Designing a minibinder against crystal protein ET79 from Lysobacter antibioticus

Target sequence: MSDSTSRKQSKDAARSVVVTLRNNTPFDLQLNRNTESLPHGKWDEYPPAFIRSGDKGAWKTESDELMSGTEGRVSYNILDQSHNSVSVNWDDPFQGSDADGGSVSDTNRYKLDTPGPISGNNVEMDFTLRYLG

Starting binder: MKKLSEEERKELEKLLDIIRDAMNEAERLSYKAARKAGKSGSGASAFTDAVYDKMLDLYFEVKDLL

This is the structural model for those sequences.
């Protein structure tokens, strides 16, 4: 019996980030559990356990109190039999510019395309993991 | 059997899709449990983690047949 109140509180969040990770590799990505981090904010949509080769996954975080931002990190194991991984970071602070970033464990085999500078309270950040061969 | 027919390959790919979907649902449920416990990540209970790990083992067993 909390549906309308919960939806209203969610719509009133001061800041939110939707992160999309596109898997442009021939390998499945498997969420590296226990490495995800959300030092600021709360999960509204949690990352999927798998992102299929050629598909995308998405998650959403939002601020959890007035005048606060949301910031986090997730990592996926790249199931390429070489123990590679990709890490995606986002930061949508209450003050200052939004930030995003990430890394791959093997920059010779993978490239993570990150979005450029983004501004706004409710943003969408698109990352693409590419396979270099 | 070392070689797969086209039909066998297609059936195993369908099975992988089913496993991926089940794993994604299991992760979603783990998130709901973690949120209720005040945690910021997945893996809310040892029992839920054990089921997740068994399903992941199944994923790799099917993958190895391809």
């Amino acid at each position: 019996m909390s549906d309308s109140t919960s939806r209203k509180q969610s719509k009133d969040a001061a800041r939110s980030v939707v992160v999309t990770l596109r898997n442009n590799t021939p390998f499945d990505l498997q969420l590296n559990r226990n490495t995800e981090s959300l030092p600021h904010g709360k999960w509204d949509e949690y990352p999927p356990a798998f992102i299929r080769s050629g598909d995308k996954g998405a998650w959403k975080t939002e601020s959890d109190e007035l005048m606060s931002g949301t910031e986090g990190r997730v990592s996926y194991n790249i199931l390429d039999q070489s123990h590679n991984s990709v890490s995606v970071n986002w930061d949508d602070p209450f003050q200052g510019s939004d930030a995003d970033g990430g890394s791959v464990s093997d920059t010779n085999r993978y490239k993570l395309d990150t979005p450029g500078p983004i501004s706004g309270n409710n943003v969408e950040m698109d990352f693409t993991l590419r396979y270099l061969g | 059997m070392k070689k797969l027919s086209e039909e066998e390959r297609k059936e195993l790919e369908k099975l992988l899709d089913i496993i991926r979907d089940a794993m994604n649902e299991a992760e979603r449920l783990s998130y709901k449990a973690a949120r209720k416990a005040g945690k910021s990540g997945s893996g809310a209970s040892a029992f839920t983690d054990a089921v997740y790990d068994k399903m992941l083992d199944l994923y790799f067993e099917v993958k190895d047949l391809l």

Every structure and binding effect described here is a computed prediction, not a measurement.

1. Y31W+K63Y is predicted to be neutral, so the starting design stays. On the binder's first helix, W31 rests against target W43 and Y46 as the tyrosine did, but lacks its hydrogen bond to the W43 backbone. On the second helix, Y63 adds a hydrogen bond to the backbone of target L79. The loss and gain may cancel, or neither may matter much.

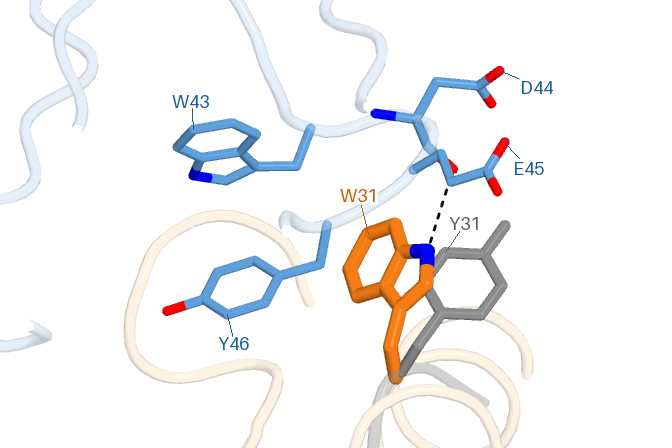
Y31W beside target W43, D44, E45 and Y46, with the old side chain gray, the new one orange and the target blue. Dashes in these pictures mark polar contacts in a single prediction; only those that persist from model to model count as bonds in the text.

2. N24D+S42D+Y52F+Y59H scores below the starting design and yields no reliable binding pose. In the original, binder N24 hydrogen-bonds to the backbone of target A49 and F50, Y52 to target Q30, and Y59 to target D28, while S42 is peripheral. Aspartate cannot donate hydrogen bonds as asparagine can, and phenylalanine has no hydroxyl, so several polar anchors may be failing together.

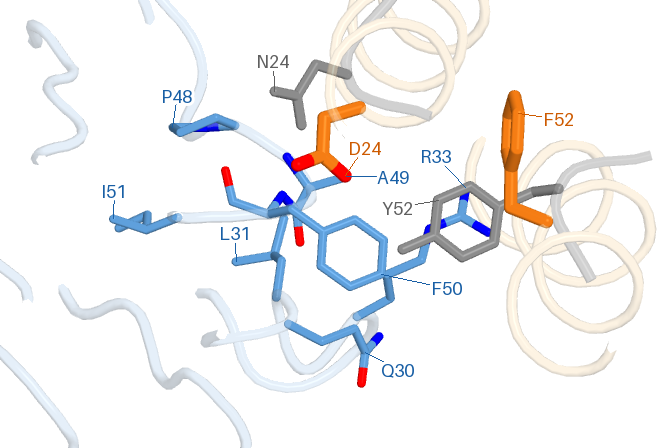
Y52F and N24D with target Q30, L31, R33 and P48 to I51.

3. D17A+R20A+Y31F+G41A is predicted to be beneficial and becomes the best design so far. The binder's new alanines give up salt bridges, 17 with target R52 and 20 with target D28, but both pack against R52. Removing binder R20 also takes a positive charge away from that arginine. F31 loses the hydroxyl's hydrogen bond and lies along target W43 to Y46, and A41 may steady the second helix. Elsewhere, binder R35 pairs with target D44, while binder E27 loses its salt bridge to target R33. The benefit cannot be assigned to one replacement.

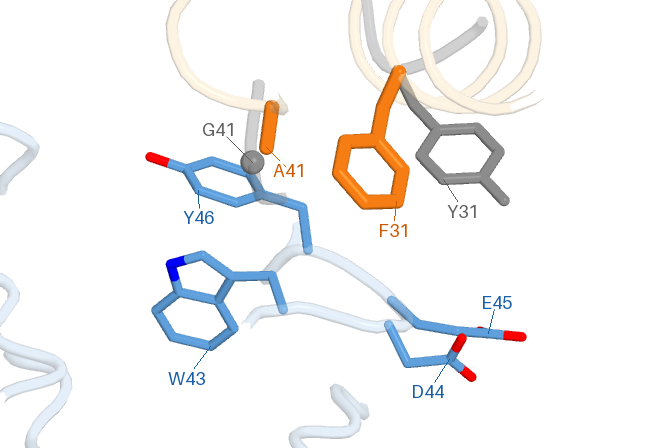
Y31F and G41A next to target W43 through Y46.

4. M23V+N24L scores far below the best design so far, with no dependable pose. Binder M23 normally leans on target F50, and valine has less reach. Leucine is about the size of binder N24 but cannot make its hydrogen bonds to the backbone of target A49 and F50. Burying those backbone groups without a partner is a plausible cost.

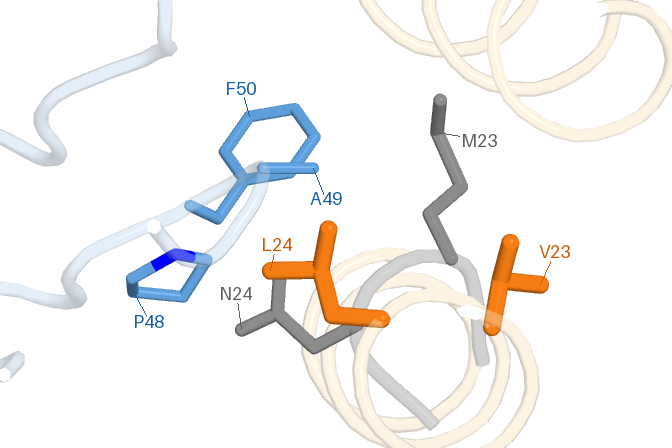
N24L and M23V near target P48, A49 and F50.

5. S45A+D49G is predicted to be helpful and is carried forward. Binder S45 only grazed target R33, whereas A45 packs against target Y46 and hydrogen-bonds to R33 through its backbone. G49 gives up the aspartate's salt bridge to R33, but binder E27 regains its own and settles against target P48 and A49. The R35 pairing with target D44 disappears. Smaller side chains may let the second helix sit closer here.

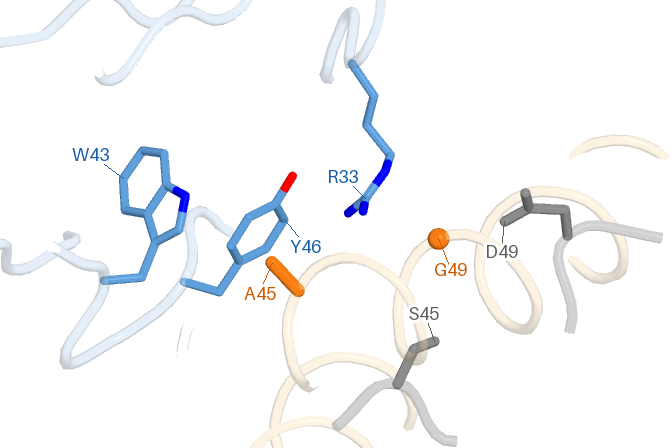
S45A and D49G with target R33, W43 and Y46.

6. A41S+Y52F+F60T scores below the best design so far. Binder Y52 had been hydrogen-bonding to target Q30 and the L31 backbone while packing against L31, R33 and A49. Phenylalanine holds no lasting contact there, suggesting that the hydroxyl positions the whole ring. Binder T60 trades packing on target L79 for a hydrogen bond to Q30, and S41 adds one to the target W43 backbone. These gains apparently do not cover the losses, which include the salt bridge from binder E27 to R33.

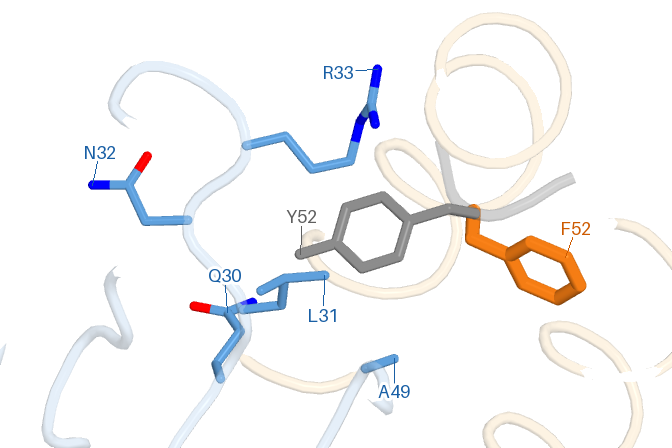
Y52F among target Q30, L31, N32, R33 and A49.

7. K54A+K63Y scores above the best design so far and takes its place. Neither binder lysine had a stable contact, and A54 has none either. Y63 both packs against target L79 and hydrogen-bonds to its backbone, and binder Y59 picks up L79 packing too. This makes the tyrosine the likelier contributor, although K63Y was part of a neutral pair in variant 1, so context or A54 may matter.

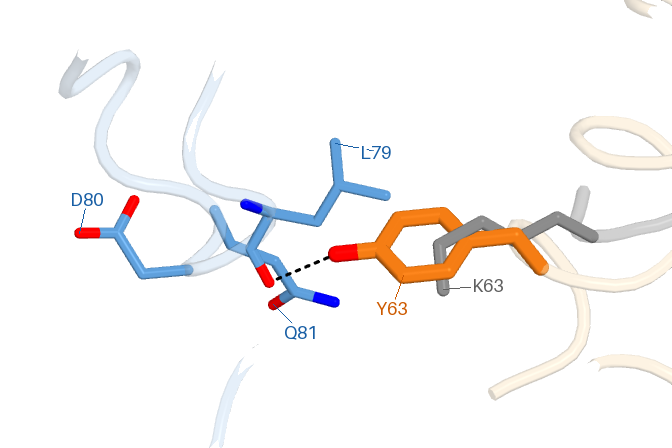
K63Y beside target L79, D80 and Q81.

8. A17V+Y63H is predicted to be harmful. Binder V17 touches target R52 as alanine did, though binder A20 loses its contact with that arginine. H63 keeps neither the packing nor the hydrogen bond at target L79. The shorter histidine probably cannot span the gap that tyrosine bridges.

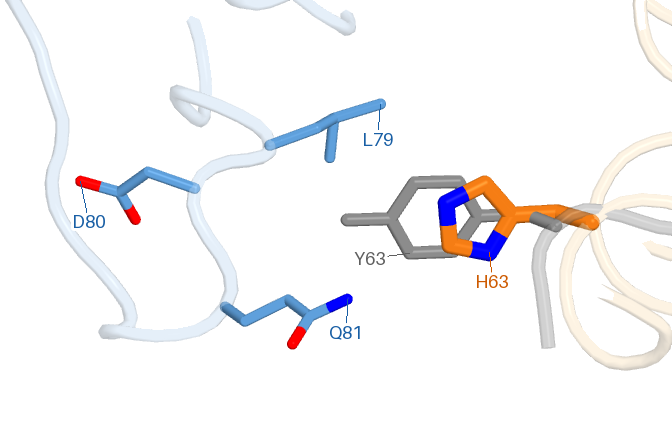
Y63H with target L79, D80 and Q81.

9. A17M+A20G+M23K+A46K is predicted to be strongly deleterious, and no credible pose emerges. Binder A17, A20 and M23 had formed a nonpolar surface against target F50 and R52. Glycine removes part of that surface and tends to loosen a helix, while K23 brings a charge to the F50 ring. Binder K46 could also be repelled by target R33. Any of these might be responsible.

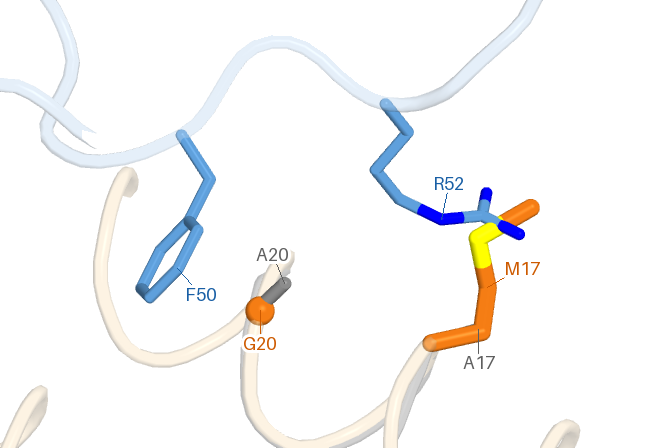
A17M and A20G near target F50 and R52.

10. D21S+M23V+E27H+T48I scores below the best design so far. Binder V23 still reaches target F50, hinting that N24L was the larger problem in variant 4. H27 keeps the glutamate's packing, adds target R33, and shifts its hydrogen bond from the backbone of target A49 to that of P47. Position 21 had little contact to lose. The clearer cost is at target R33, which loses hydrogen bonds from both binder T48 and the A45 backbone.

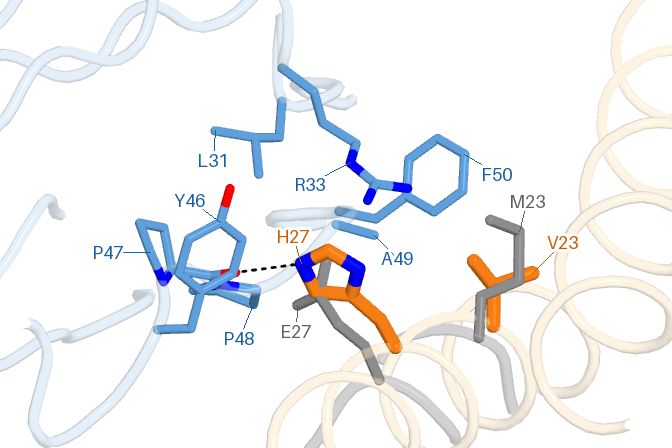
E27H and M23V with target L31, R33 and Y46 to F50.

11. A45L+Y59L scores far below the best design so far. Binder L45 retains the alanine's contacts and adds target W43, but binder A41 and T48 lose their contacts nearby, perhaps because the larger side chain pushes the helix outward. Binder L59 keeps target F50 while losing L79 and the hydrogen bond to D28. Crowding at 45 or the missing ring at 59 could explain the drop.

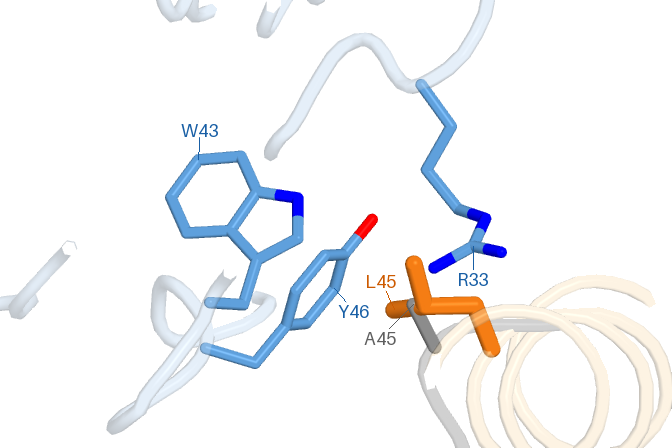
A45L against target R33, W43 and Y46.

12. A20R+E27M is predicted to be beneficial and is kept. Binder R20 restores the salt bridge to target D28 and packs on F50 and R52, despite sharing the latter's charge. Its removal in variant 3 was therefore not necessarily what helped there. Binder M27 gives up a hydrogen bond to the target backbone but lies against Y46 and A49, a nonpolar patch that should suit methionine. Binder M23, F31 and A45 all gain packing, while A45 and T48 lose their hydrogen bonds to target R33, so those bonds look dispensable.

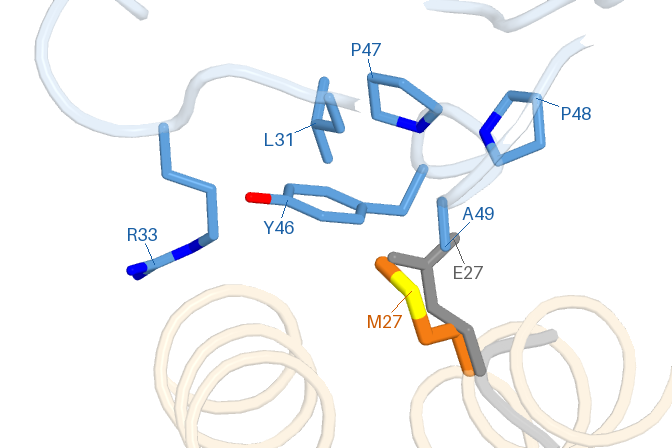
E27M with target L31, R33 and Y46 to A49.

13. A41W+Y52Q+D53A+Y59N is predicted to be very harmful, leaving the binding pose uncertain. The binder loses both the Y52 ring at target L31, R33 and A49 and the Y59 ring at target F50 and L79. D53A removes a salt bridge to R33, and tryptophan may be too bulky where binder A41 meets target K42. The effects cannot be separated.

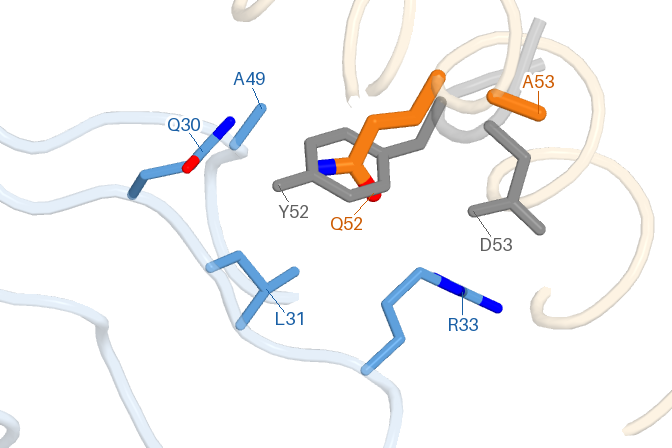
Y52Q and D53A near target Q30, L31, R33 and A49.

14. E6P+K32R is predicted to be harmless but brings no gain, and it is not kept. Both positions are on the binder's first helix, and neither engages the target before or after. Proline is probably tolerated because it falls near the start of the helix, and arginine preserves the lysine's charge.

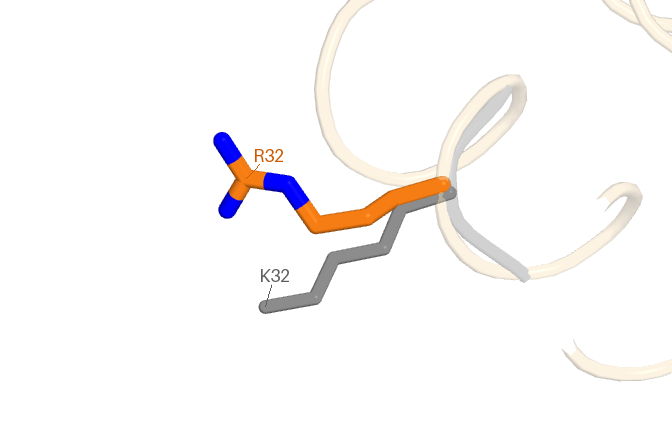
K32R, with no target residue close enough to draw.

15. Y52R+F60Y scores far below the best design so far and has no trustworthy pose. Arginine at binder position 52 removes the tyrosine's fit and would put a positive charge beside target R33. Binder Y60 adds a hydroxyl where phenylalanine packed against target Q30 and L79. Y52R is the more drastic change and the stronger suspect.

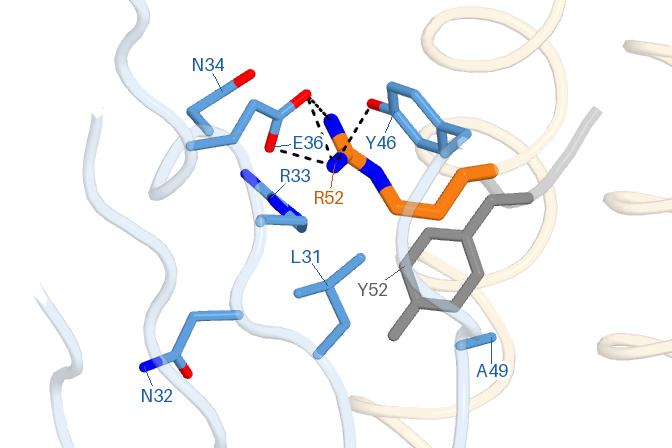
Y52R with target L31 to N34, E36, Y46 and A49.

16. R20M+D57P+Y59F is predicted to be helpful and is adopted. Binder M20 packs against target D28, F50 and R52, giving up the salt bridge but also the like-charge pairing with R52, which now forms a salt bridge with binder D21. F59 keeps the packing on target F50 and L79, and the tyrosine's hydrogen bond to D28 was already absent. Binder position 57 has no lasting contact either way. Proline usually disrupts a helix, and the contacts do not explain why it is tolerated here.

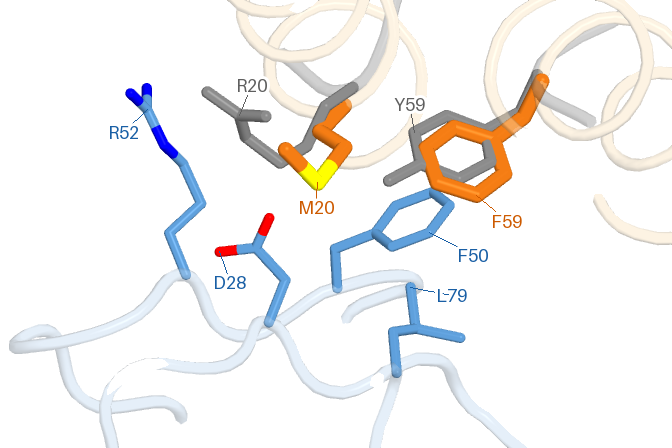
R20M and Y59F with target D28, F50, R52 and L79.

Variant 16 is the best design overall, scoring far above the start with a confidently predicted interface. It carries D17A+R20M+E27M+Y31F+G41A+S45A+D49G+K54A+D57P+Y59F+K63Y.

Final binder: MKKLSEEERKELEKLLAIIMDAMNEAMRLSFKAARKAGKSASGAAAFTGAVYDAMLPLFFEVYDLL

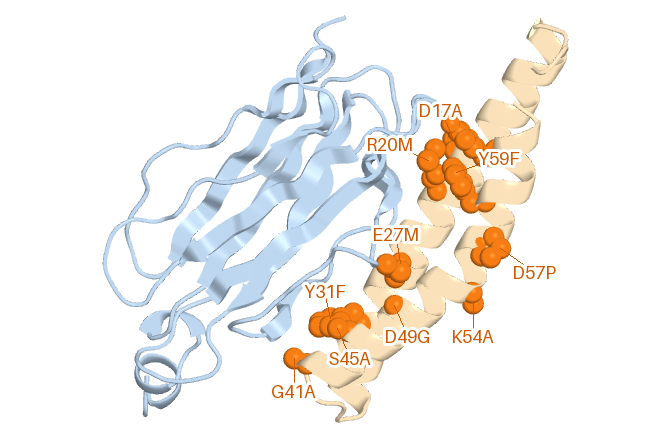
The final complex, with the target pale blue, the binder pale orange and side chains that differ from the start as orange spheres.

The predictions favor a largely nonpolar binder face held by a few precise polar contacts, though every replacement was tested alongside others. On the first helix, they favor methionines at 20, 23 and 27 over target F50, A49 and Y46, and phenylalanine at 31 against target W43 and Y46. Binder N24 supplies hydrogen bonds to the target backbone at A49 and F50, and both variants replacing it lose a reliable pose.

On the second helix, the best-supported choice is tyrosine at 52, with its hydrogen bonds to target Q30 and L31, since every variant replacing it scores lower. The predictions also favor small residues at binder 41, 45 and 49, and aromatic rings at 59, 60 and 63 around target L79, with tyrosine at 63 to reach the backbone. Binder D21 and D53 complement target R52 and R33.

The predictions argue against bulk at binder 41 or 45, loss of the six-membered ring at 59 or 63, and positive charge at 23 or 52. Salt bridges look negotiable, as several are surrendered in variants that score higher while keeping or extending their packing.